Q: What is the target, and where does the binder sit?

A: It is a DUF559 domain-containing protein from Persicimonas caeni, possibly just one domain of it. The site spans helices, strands and loops and is rich in lysine and arginine. All structures and binding outcomes here are computed, with no experiment behind them.

Q: The target sequence is: MRHQYTHRKALAERAKTLRKNQTKPERRLWSKLRKKQLDGRKFRRQYILEPFIVDFYCTSCRIAVEVDGPGHHNEEQARRDERRDELLAEKHGVRVLRFDVVEIYSEIDAVLEQIREACEEAEEAEEVEEE

The starting design, an 88-residue minibinder, is: NLGELEGMPPAEALQNLRDDIADLEEDREEIRSGKPKNPESLKDEYLDEAEMALEAAREYLEKTPMSPEERRELERLIRQFERMIREQ

Predicted structure:
């Protein structure tokens, strides 16, 4: 009886490692998202959406935010990102936003506005569905 | 490991740690509410975050000069993180 519990434990250990070793751009974005600073929305860091771990996640909006490190800009990586994003959408109903290090350091307000807009779009879509 | 506290003056570090406590208190309320679909994952995250904050606070206390008042407040926050870990 192998198990989901063993797999889940491995993911939890990896998420713990990622939280402890957050990069400086990730810490910068986290400082703006934590404590419901984005208009009362709760974000979590290094959140498990099995089998993936996403950098930041808003559970109410199902918006994931990822910070791409240096060298993340080639066609092969873009195809892998596209497949990952498709699986997150299919398995979890999650929309992924990606930002590079330059955007985080030089354009943080624009980054936050794009995240806010995505959250608002998700909330509006949910309101229509509930009618 | 000082992490996010590295290079912060004591007043700023204390406020950062108070913010951590506020986030953890909110998470604890959510876990205890019974509403989350995956409470075990939230408990794991809660403990990870609390342990990281405690470790950073202890290293900060050891390595950073501060006023007696700032030291007493930091020690109080450390005890609060310890309680939060113990009680979960």
């Amino acid at each position: 009886m192998r198990h989901q519990y063993t797999h889940r434990k491995a993911l939890a250990e990896r998420a713990k490692t990622l939280r402890k070793n957050q990069t400086k751009p990730e810490r910068r974005l986290w400082s703006k998202l934590r404590k419901k600073q984005l208009d009362g929305r709760k974000f979590r860091r290094q959140y498990i959406l099995e089998p993936f771990i996403v950098d930041f996640y808003c559970t109410s909006c199902r918006i994931a935010v990822e910070v791409d490190g240096p060298g993340h800009h080639n066609e092969e990586q873009a195809r892998r990102d596209e497949r990952r994003d498709e699986l997150l959408a299919e398995k979890h109903g999650v929309r992924v936003l990606r930002f590079d290090v330059v955007e985080i350091y030089s354009e943080i307000d624009a980054v936050l506005e794009q995240i806010r807009e995505a959250c608002e779009e998700a909330e509006e879509a949910e309101e229509v569905e509930e009618e | 490991n000082l992490g996010e506290l590295e290079g912060m003056p004591p007043a700023e570090a204390l406020q950062n740690l108070r913010d951590d406590i506020a986030d953890l208190e909110e998470d604890r309320e959510e876990i205890r509410s019974g509403k989350p679909k995956n409470p075990e994952s939230l408990k794991d995250e809660y403990l990870d975050e609390a342990e990281m904050a405690l470790e950073a606070a202890r290293e900060y206390l050891e390595k950073t000069p501060m006023s007696p008042e700032e030291r007493r407040e930091l020690e109080r926050l450390i005890r609060q993180f310890e309680r939060m870990i113990r009680e979960q």

If the binder acquires D23E and D48S, which way does binding move?

A: Upward, the predictions say. In the binder's first helix, D23 pairs with target R34 and rests against K35, whereas the longer E23 pairs with K42. In the second helix, S48 gives up the aspartate's salt bridge to target R19 and only grazes it and K16. Neither mutation can be credited alone, and this candidate becomes the current lead.

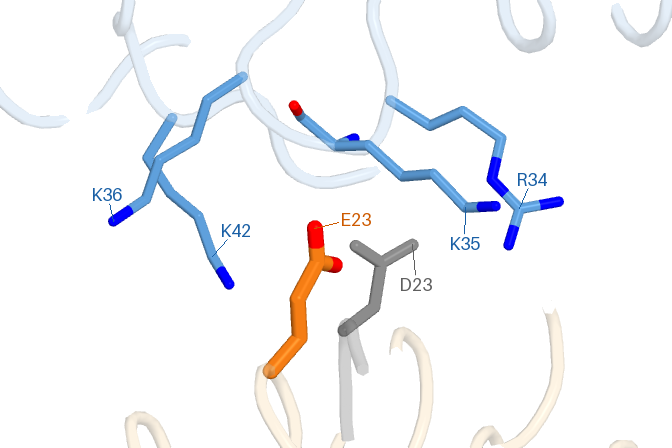
D23E near target R34, K35, K36 and K42, with the old side chain gray, the new one orange and target residues blue. In every panel, a dashed line is a polar contact in that particular model; the description keeps to bonds found in a majority of the models.

Q: Is binding preserved, improved or reduced following D27E?

A: Reduced, in the model. Either acid at this first-helix position forms salt bridges with target K42 and R44, so the contacts don't explain the loss. D27 stays.

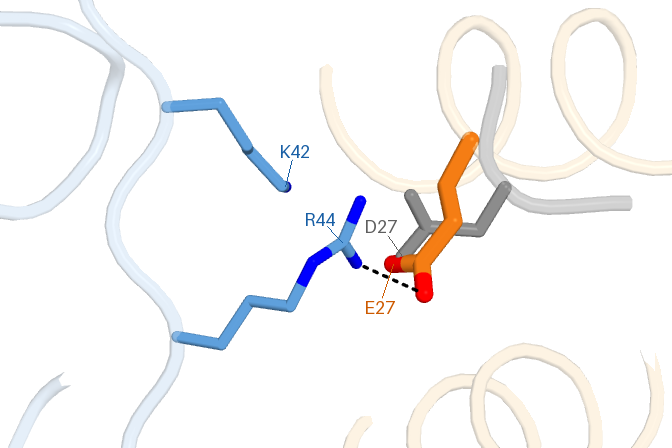
D27E with target K42 and R44.

Q: How does binding shift, if at all, with S48Q?

A: It is predicted to shift downward. Where serine only brushes target K16 and R19, glutamine packs against both and hydrogen-bonds to R19 and the K16 backbone. Added contacts need not help, and the cost of ordering a longer side chain may outweigh them. S48 stays.

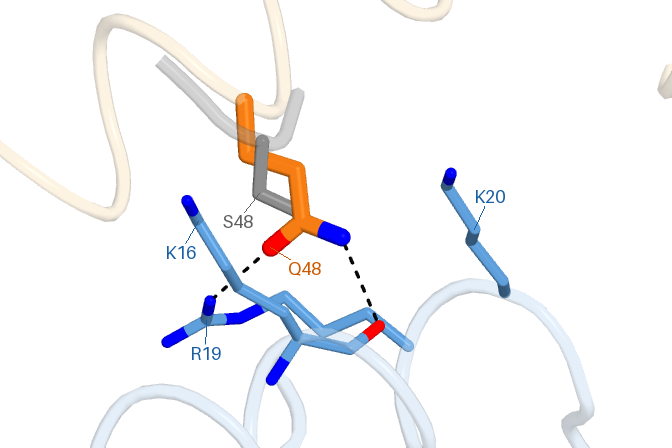
S48Q with target K16, R19 and K20.

Q: Is E51L a downgrade from the current lead?

A: Yes, a large predicted downgrade. E51, in the second helix, forms a salt bridge with target K16, which leucine hardly reaches. That charge pair probably matters a great deal, and E51 is kept.

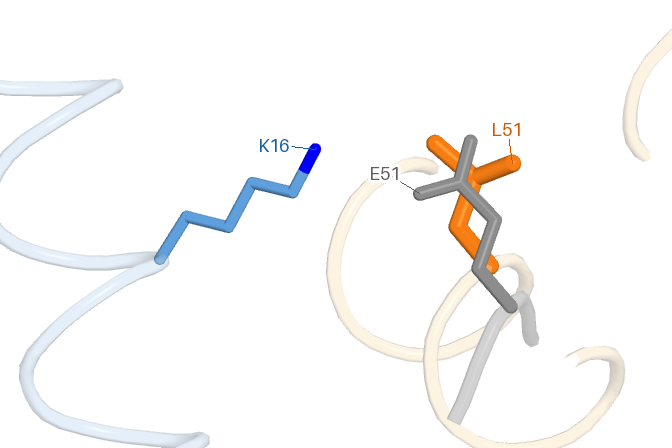
E51L with target K16.

Q: Does E49W impair binding?

A: Yes, predicted binding is impaired. Tryptophan at this second-helix position trades a salt bridge with target R45 for packing against R45 and W30, while binder E23 switches from target K42 to R34. The ring apparently cannot make up for the acid, so E49 stays.

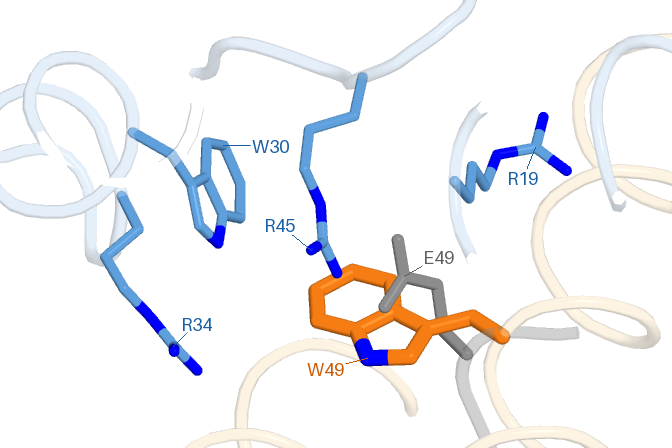
E49W with target R19, W30, R34 and R45.

Q: Does E49D hurt or help?

A: It hurts predicted binding badly, although aspartate still pairs with target R45. The contacts give no reason, though a side chain one carbon shorter may meet the arginine at a poorer angle. Charge alone seems insufficient, and E49 remains.

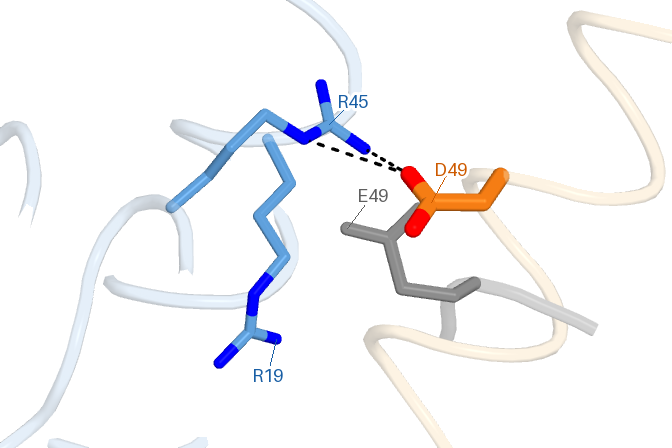
E49D with target R19 and R45.

Q: Suppose the current lead acquires D27Y and E45K. Where does binding go?

A: Sharply downward in the prediction, which finds no reliable bound arrangement. In the lead, D27 pairs with target K42 and R44, while E45, in the second helix, pairs with R44 and lies against R19. Removing both acids and adding a positive charge plausibly disrupts this patch, but the blame cannot be divided. Both mutations are dropped.

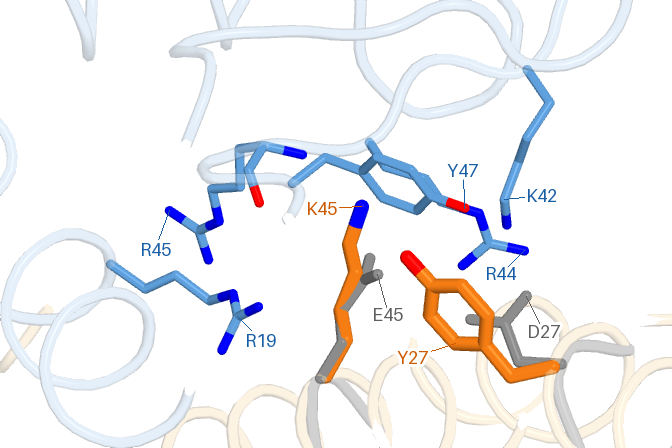
D27Y and E45K laid onto the earlier design's pose, with target R19, K42, R44, R45 and Y47.

Q: Does E26F preserve, improve or reduce binding?

A: It reduces modelled binding. E26, in the first helix, pairs with target K36, whereas phenylalanine leans on K42. Binder S41 gains contacts with target R8 and Y47, but these apparently don't repay the lost salt bridge. E26 stays.

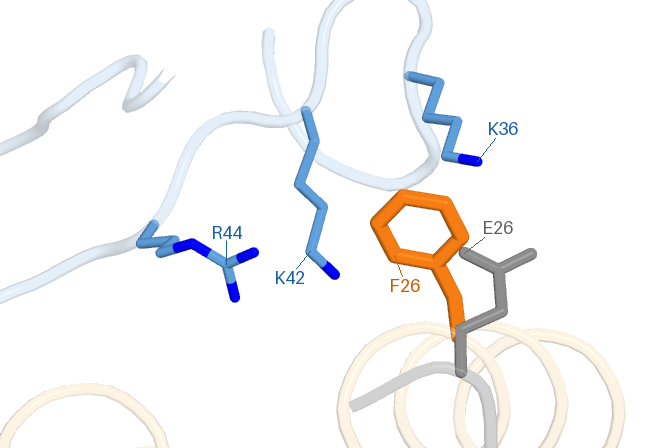
E26F with target K36, K42 and R44.

Q: Is there any shift with M52D?

A: A downward one is expected. M52, in the second helix, packs against target R19 and K20, whose long side chains offer hydrocarbon surface as well as charge. Aspartate pairs with target R45 instead, contacts around K35 rearrange, and binder E51 loses its bridge to K16. Nonpolar packing seems more useful here than another acid, so M52 stays.

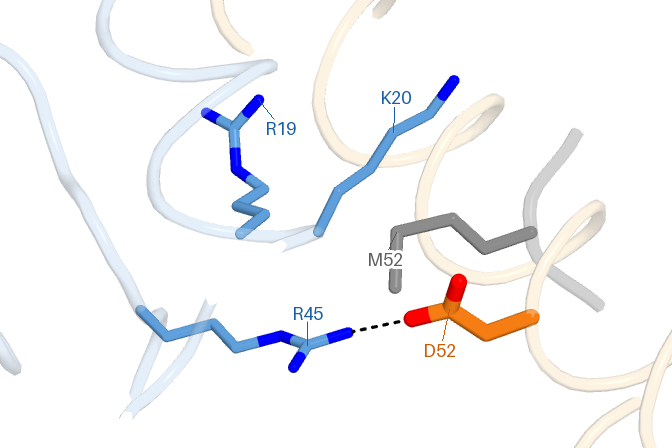
M52D with target R19, K20 and R45.

Q: Should E40F be considered a downgrade?

A: No, it is a predicted upgrade. E40, in the second helix, has no lasting contact with the target, while phenylalanine packs against target R8 and I48, probably covering nonpolar surface that the acid leaves unused. Binder S41 also settles against target Y47. In the first helix, N16 gains a backbone hydrogen bond to target K35, and D20 leaves R34 to replace D19 as K35's partner. This becomes the current lead.

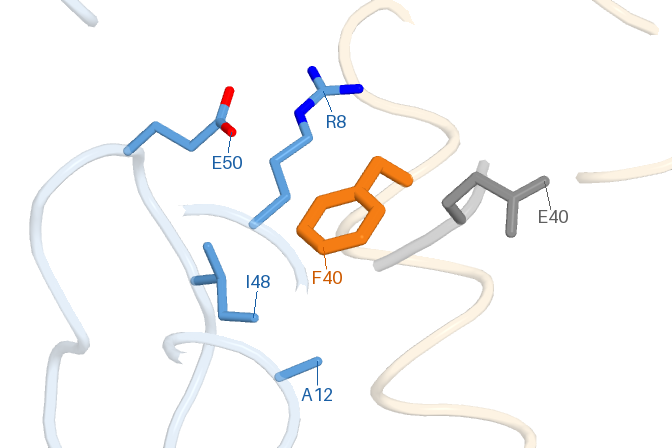
E40F with target R8, A12, I48 and E50.

Q: Is binding impaired by E4W?

A: Yes, according to the model. E4, in a loop near the binder's start, both packs and pairs with target R34. Tryptophan keeps only the packing, and the binder's contacts with target K35 reshuffle. The missing charge is a likely cause, and E4 stays.

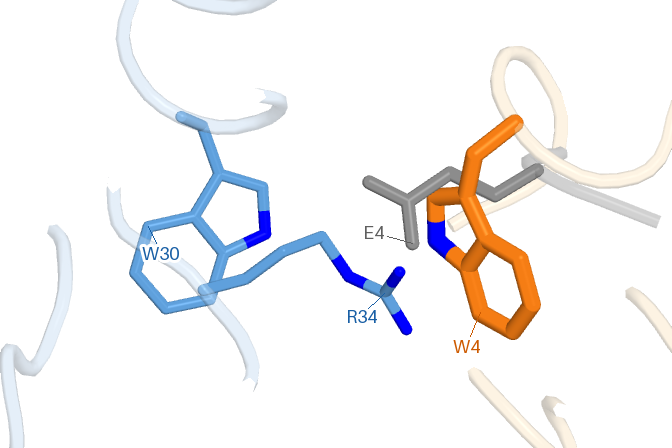
E4W with target W30 and R34.

Q: Does F40Y help or hurt?

A: It hurts, as computed. Tyrosine loses the packing on target I48 and only skims R8, and binder S41 comes away from target Y47. The added hydroxyl may be too polar or too bulky for this spot. F40 stays.

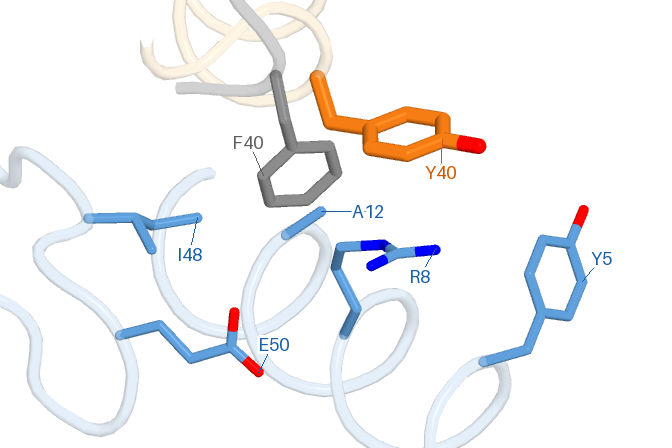
F40Y with target Y5, R8, A12, I48 and E50.

Q: If the current lead takes on E23Q, which way does binding move?

A: Most likely downward. Glutamine has glutamate's length without its charge, and the salt bridge to target K42 gives way to glancing contact with K36 and K42. Binder E26 picks up K42, but F40 slips off target R8. Position 23 seems to need a firmer hold, so E23 stays.

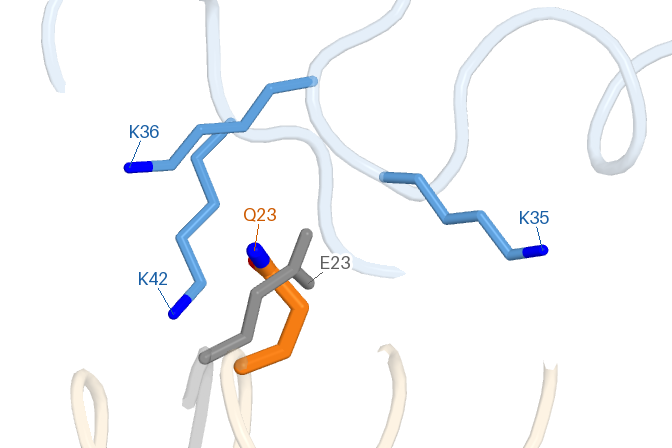
E23Q with target K35, K36 and K42.

Q: Is binding preserved, improved or reduced with E23Y?

A: Roughly preserved, in the prediction. Tyrosine also loses the salt bridge, but it packs on target K42, makes a backbone hydrogen bond with it, and hydrogen-bonds to the backbone of target F43. These contacts appear to stand in for the charge pair. With no clear gain, the lead keeps E23.

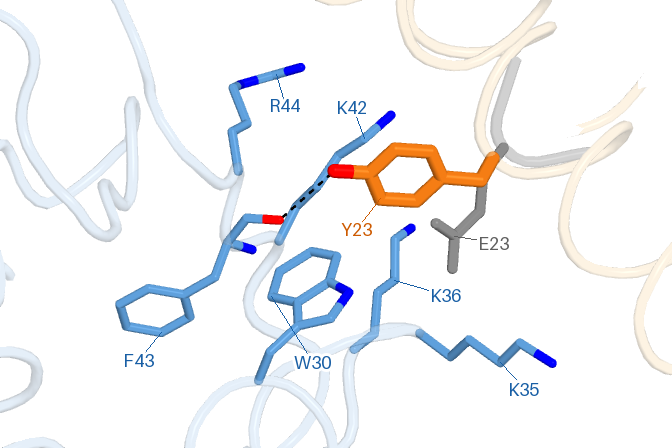
E23Y with target W30, K35, K36, K42, F43 and R44.

Q: How does binding shift with E4K and E45R together?

A: Far downward, by the prediction. K4 puts a positive charge beside target R34, its former salt-bridge partner. The binder's new R45 loses the bridge to target R44 and sits near target R19, R44 and R45, despite hydrogen-bonding to the backbone of the last. Repulsion is plausible at both positions, and neither mutation is kept.

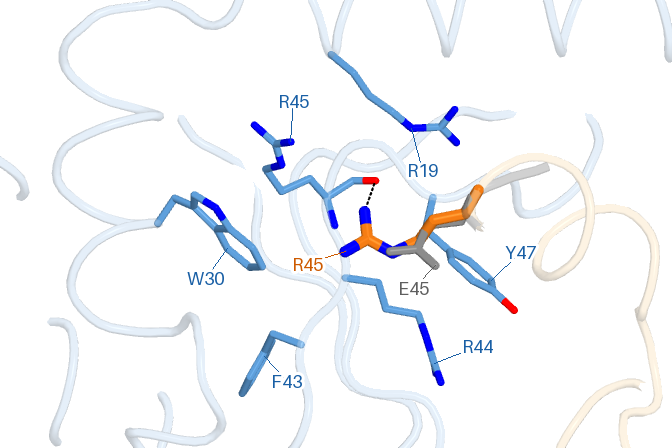
E45R with target R19, W30, F43, R44, R45 and Y47.

Q: Is E45K by itself a downgrade?

A: Yes, a severe one in the model. Lysine still lies against target R44 and Y47, but loses the salt bridge to R44 and the packing on R19. Binder E23 also lets go of target K42. This reversal alone does heavy damage, which suggests that the arginine cluster needs an acid opposite it. E45 stays.

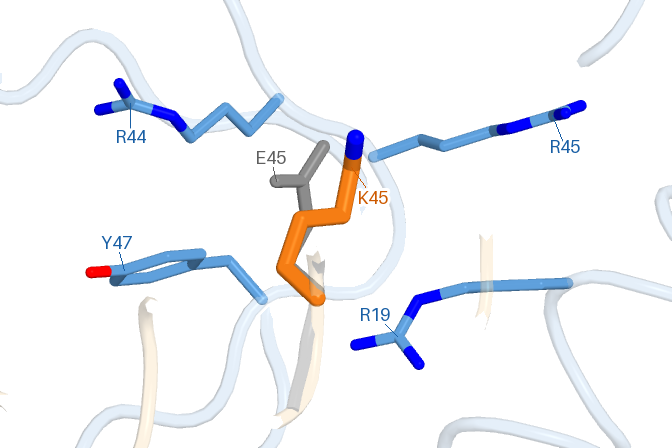
E45K with target R19, R44, R45 and Y47.

Q: Does N16D impair binding?

A: No, it improves predicted binding. Aspartate keeps the backbone hydrogen bond to target K35 and adds salt bridges to R34 and K35, probably because it supplies a matching charge with almost no change in shape. Binder E4 moves its salt bridge from target R34 to R45, and binder L42 gains a backbone hydrogen bond to target Y47. This candidate is now the current lead.

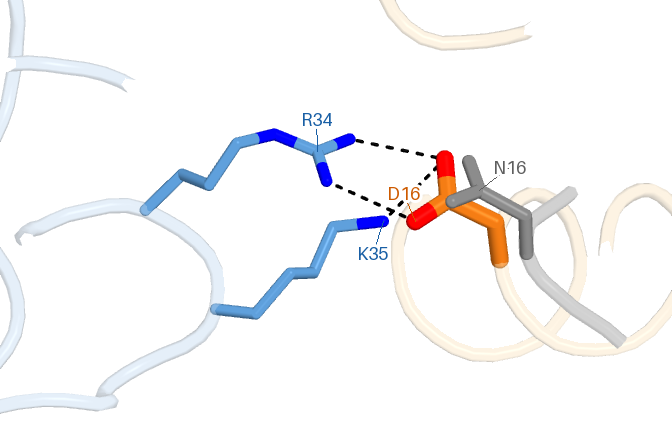
N16D with target R34 and K35.

Q: Does A56N hurt or help?

A: It hurts in the prediction. Neither residue at this second-helix position makes steady contact with the target, yet binder F40 loses target R8 and I48, and S41 loses Y47. The effect looks indirect, perhaps because asparagine suits a helix less well than alanine. A56 stays.

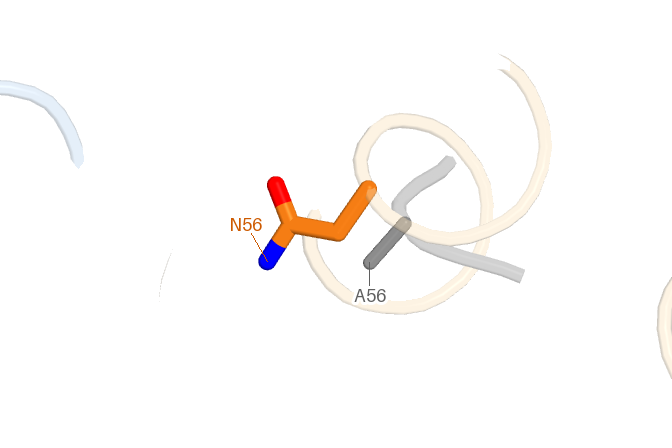
A56N, with no target residue near enough to draw.

Q: If the current lead acquires both M52I and A56N, where does binding go?

A: Downward, most likely. Isoleucine packs on target R19 and K20 as methionine does, and N56 again has no steady partner. Binder F40 and S41 lose contacts with target I48, and S41 also leaves Y47. Since A56N is unfavorable alone, M52I cannot be judged from this pair. Neither is kept.

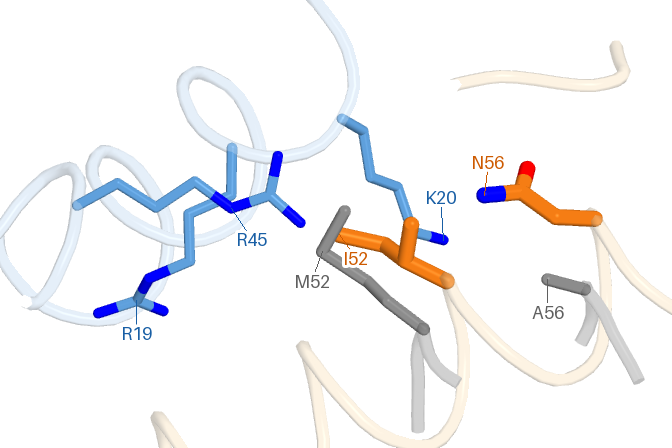
M52I and A56N with target R19, K20 and R45.

Q: Which design is best overall?

A: The one carrying N16D, D23E, E40F and D48S. It is predicted to bind far better than the starting design, and its interface is modelled with confidence.

Its sequence is: NLGELEGMPPAEALQDLRDDIAELEEDREEIRSGKPKNPFSLKDEYLSEAEMALEAAREYLEKTPMSPEERRELERLIRQFERMIREQ

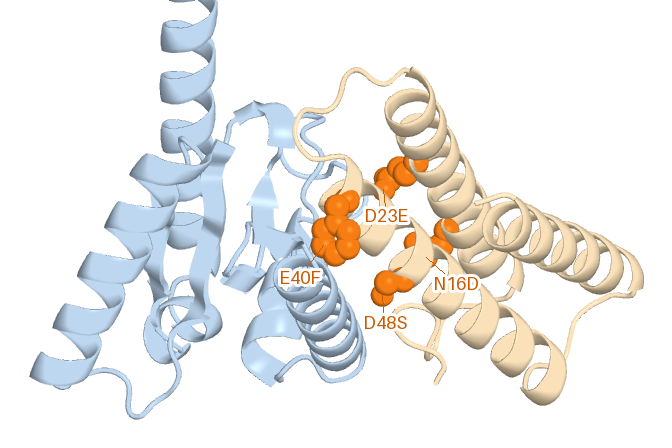
The whole final complex, with the target pale blue, the binder pale orange and side chains that differ from the start as orange spheres.

Q: What does this target want from a binder?

A: The predictions favor acids placed to meet its positive charges. On the binder's first helix, D16 meets target R34 and K35, E26 meets K36, and D27 meets R44. On the second, E45 meets target R44, E49 meets R45, and E51 meets K16. Length counts too, with aspartate preferred at 27 and glutamate at 49. The loop position 4 also favors glutamate, while position 23 holds target K42 about equally well with glutamate or tyrosine.

They also favor nonpolar packing in specific places, with phenylalanine at 40 against target R8 and I48, and methionine at 52 against R19 and K20. Small residues do better at 48 and 56, where serine beats glutamine and alanine beats asparagine.

Above all, the predictions argue against a positive charge at 45, a shorter acid at 49 and leucine at 51. They also disfavor trading the acids at 4, 26 or 49 for aromatic rings, adding a hydroxyl to F40, and putting aspartate at 52.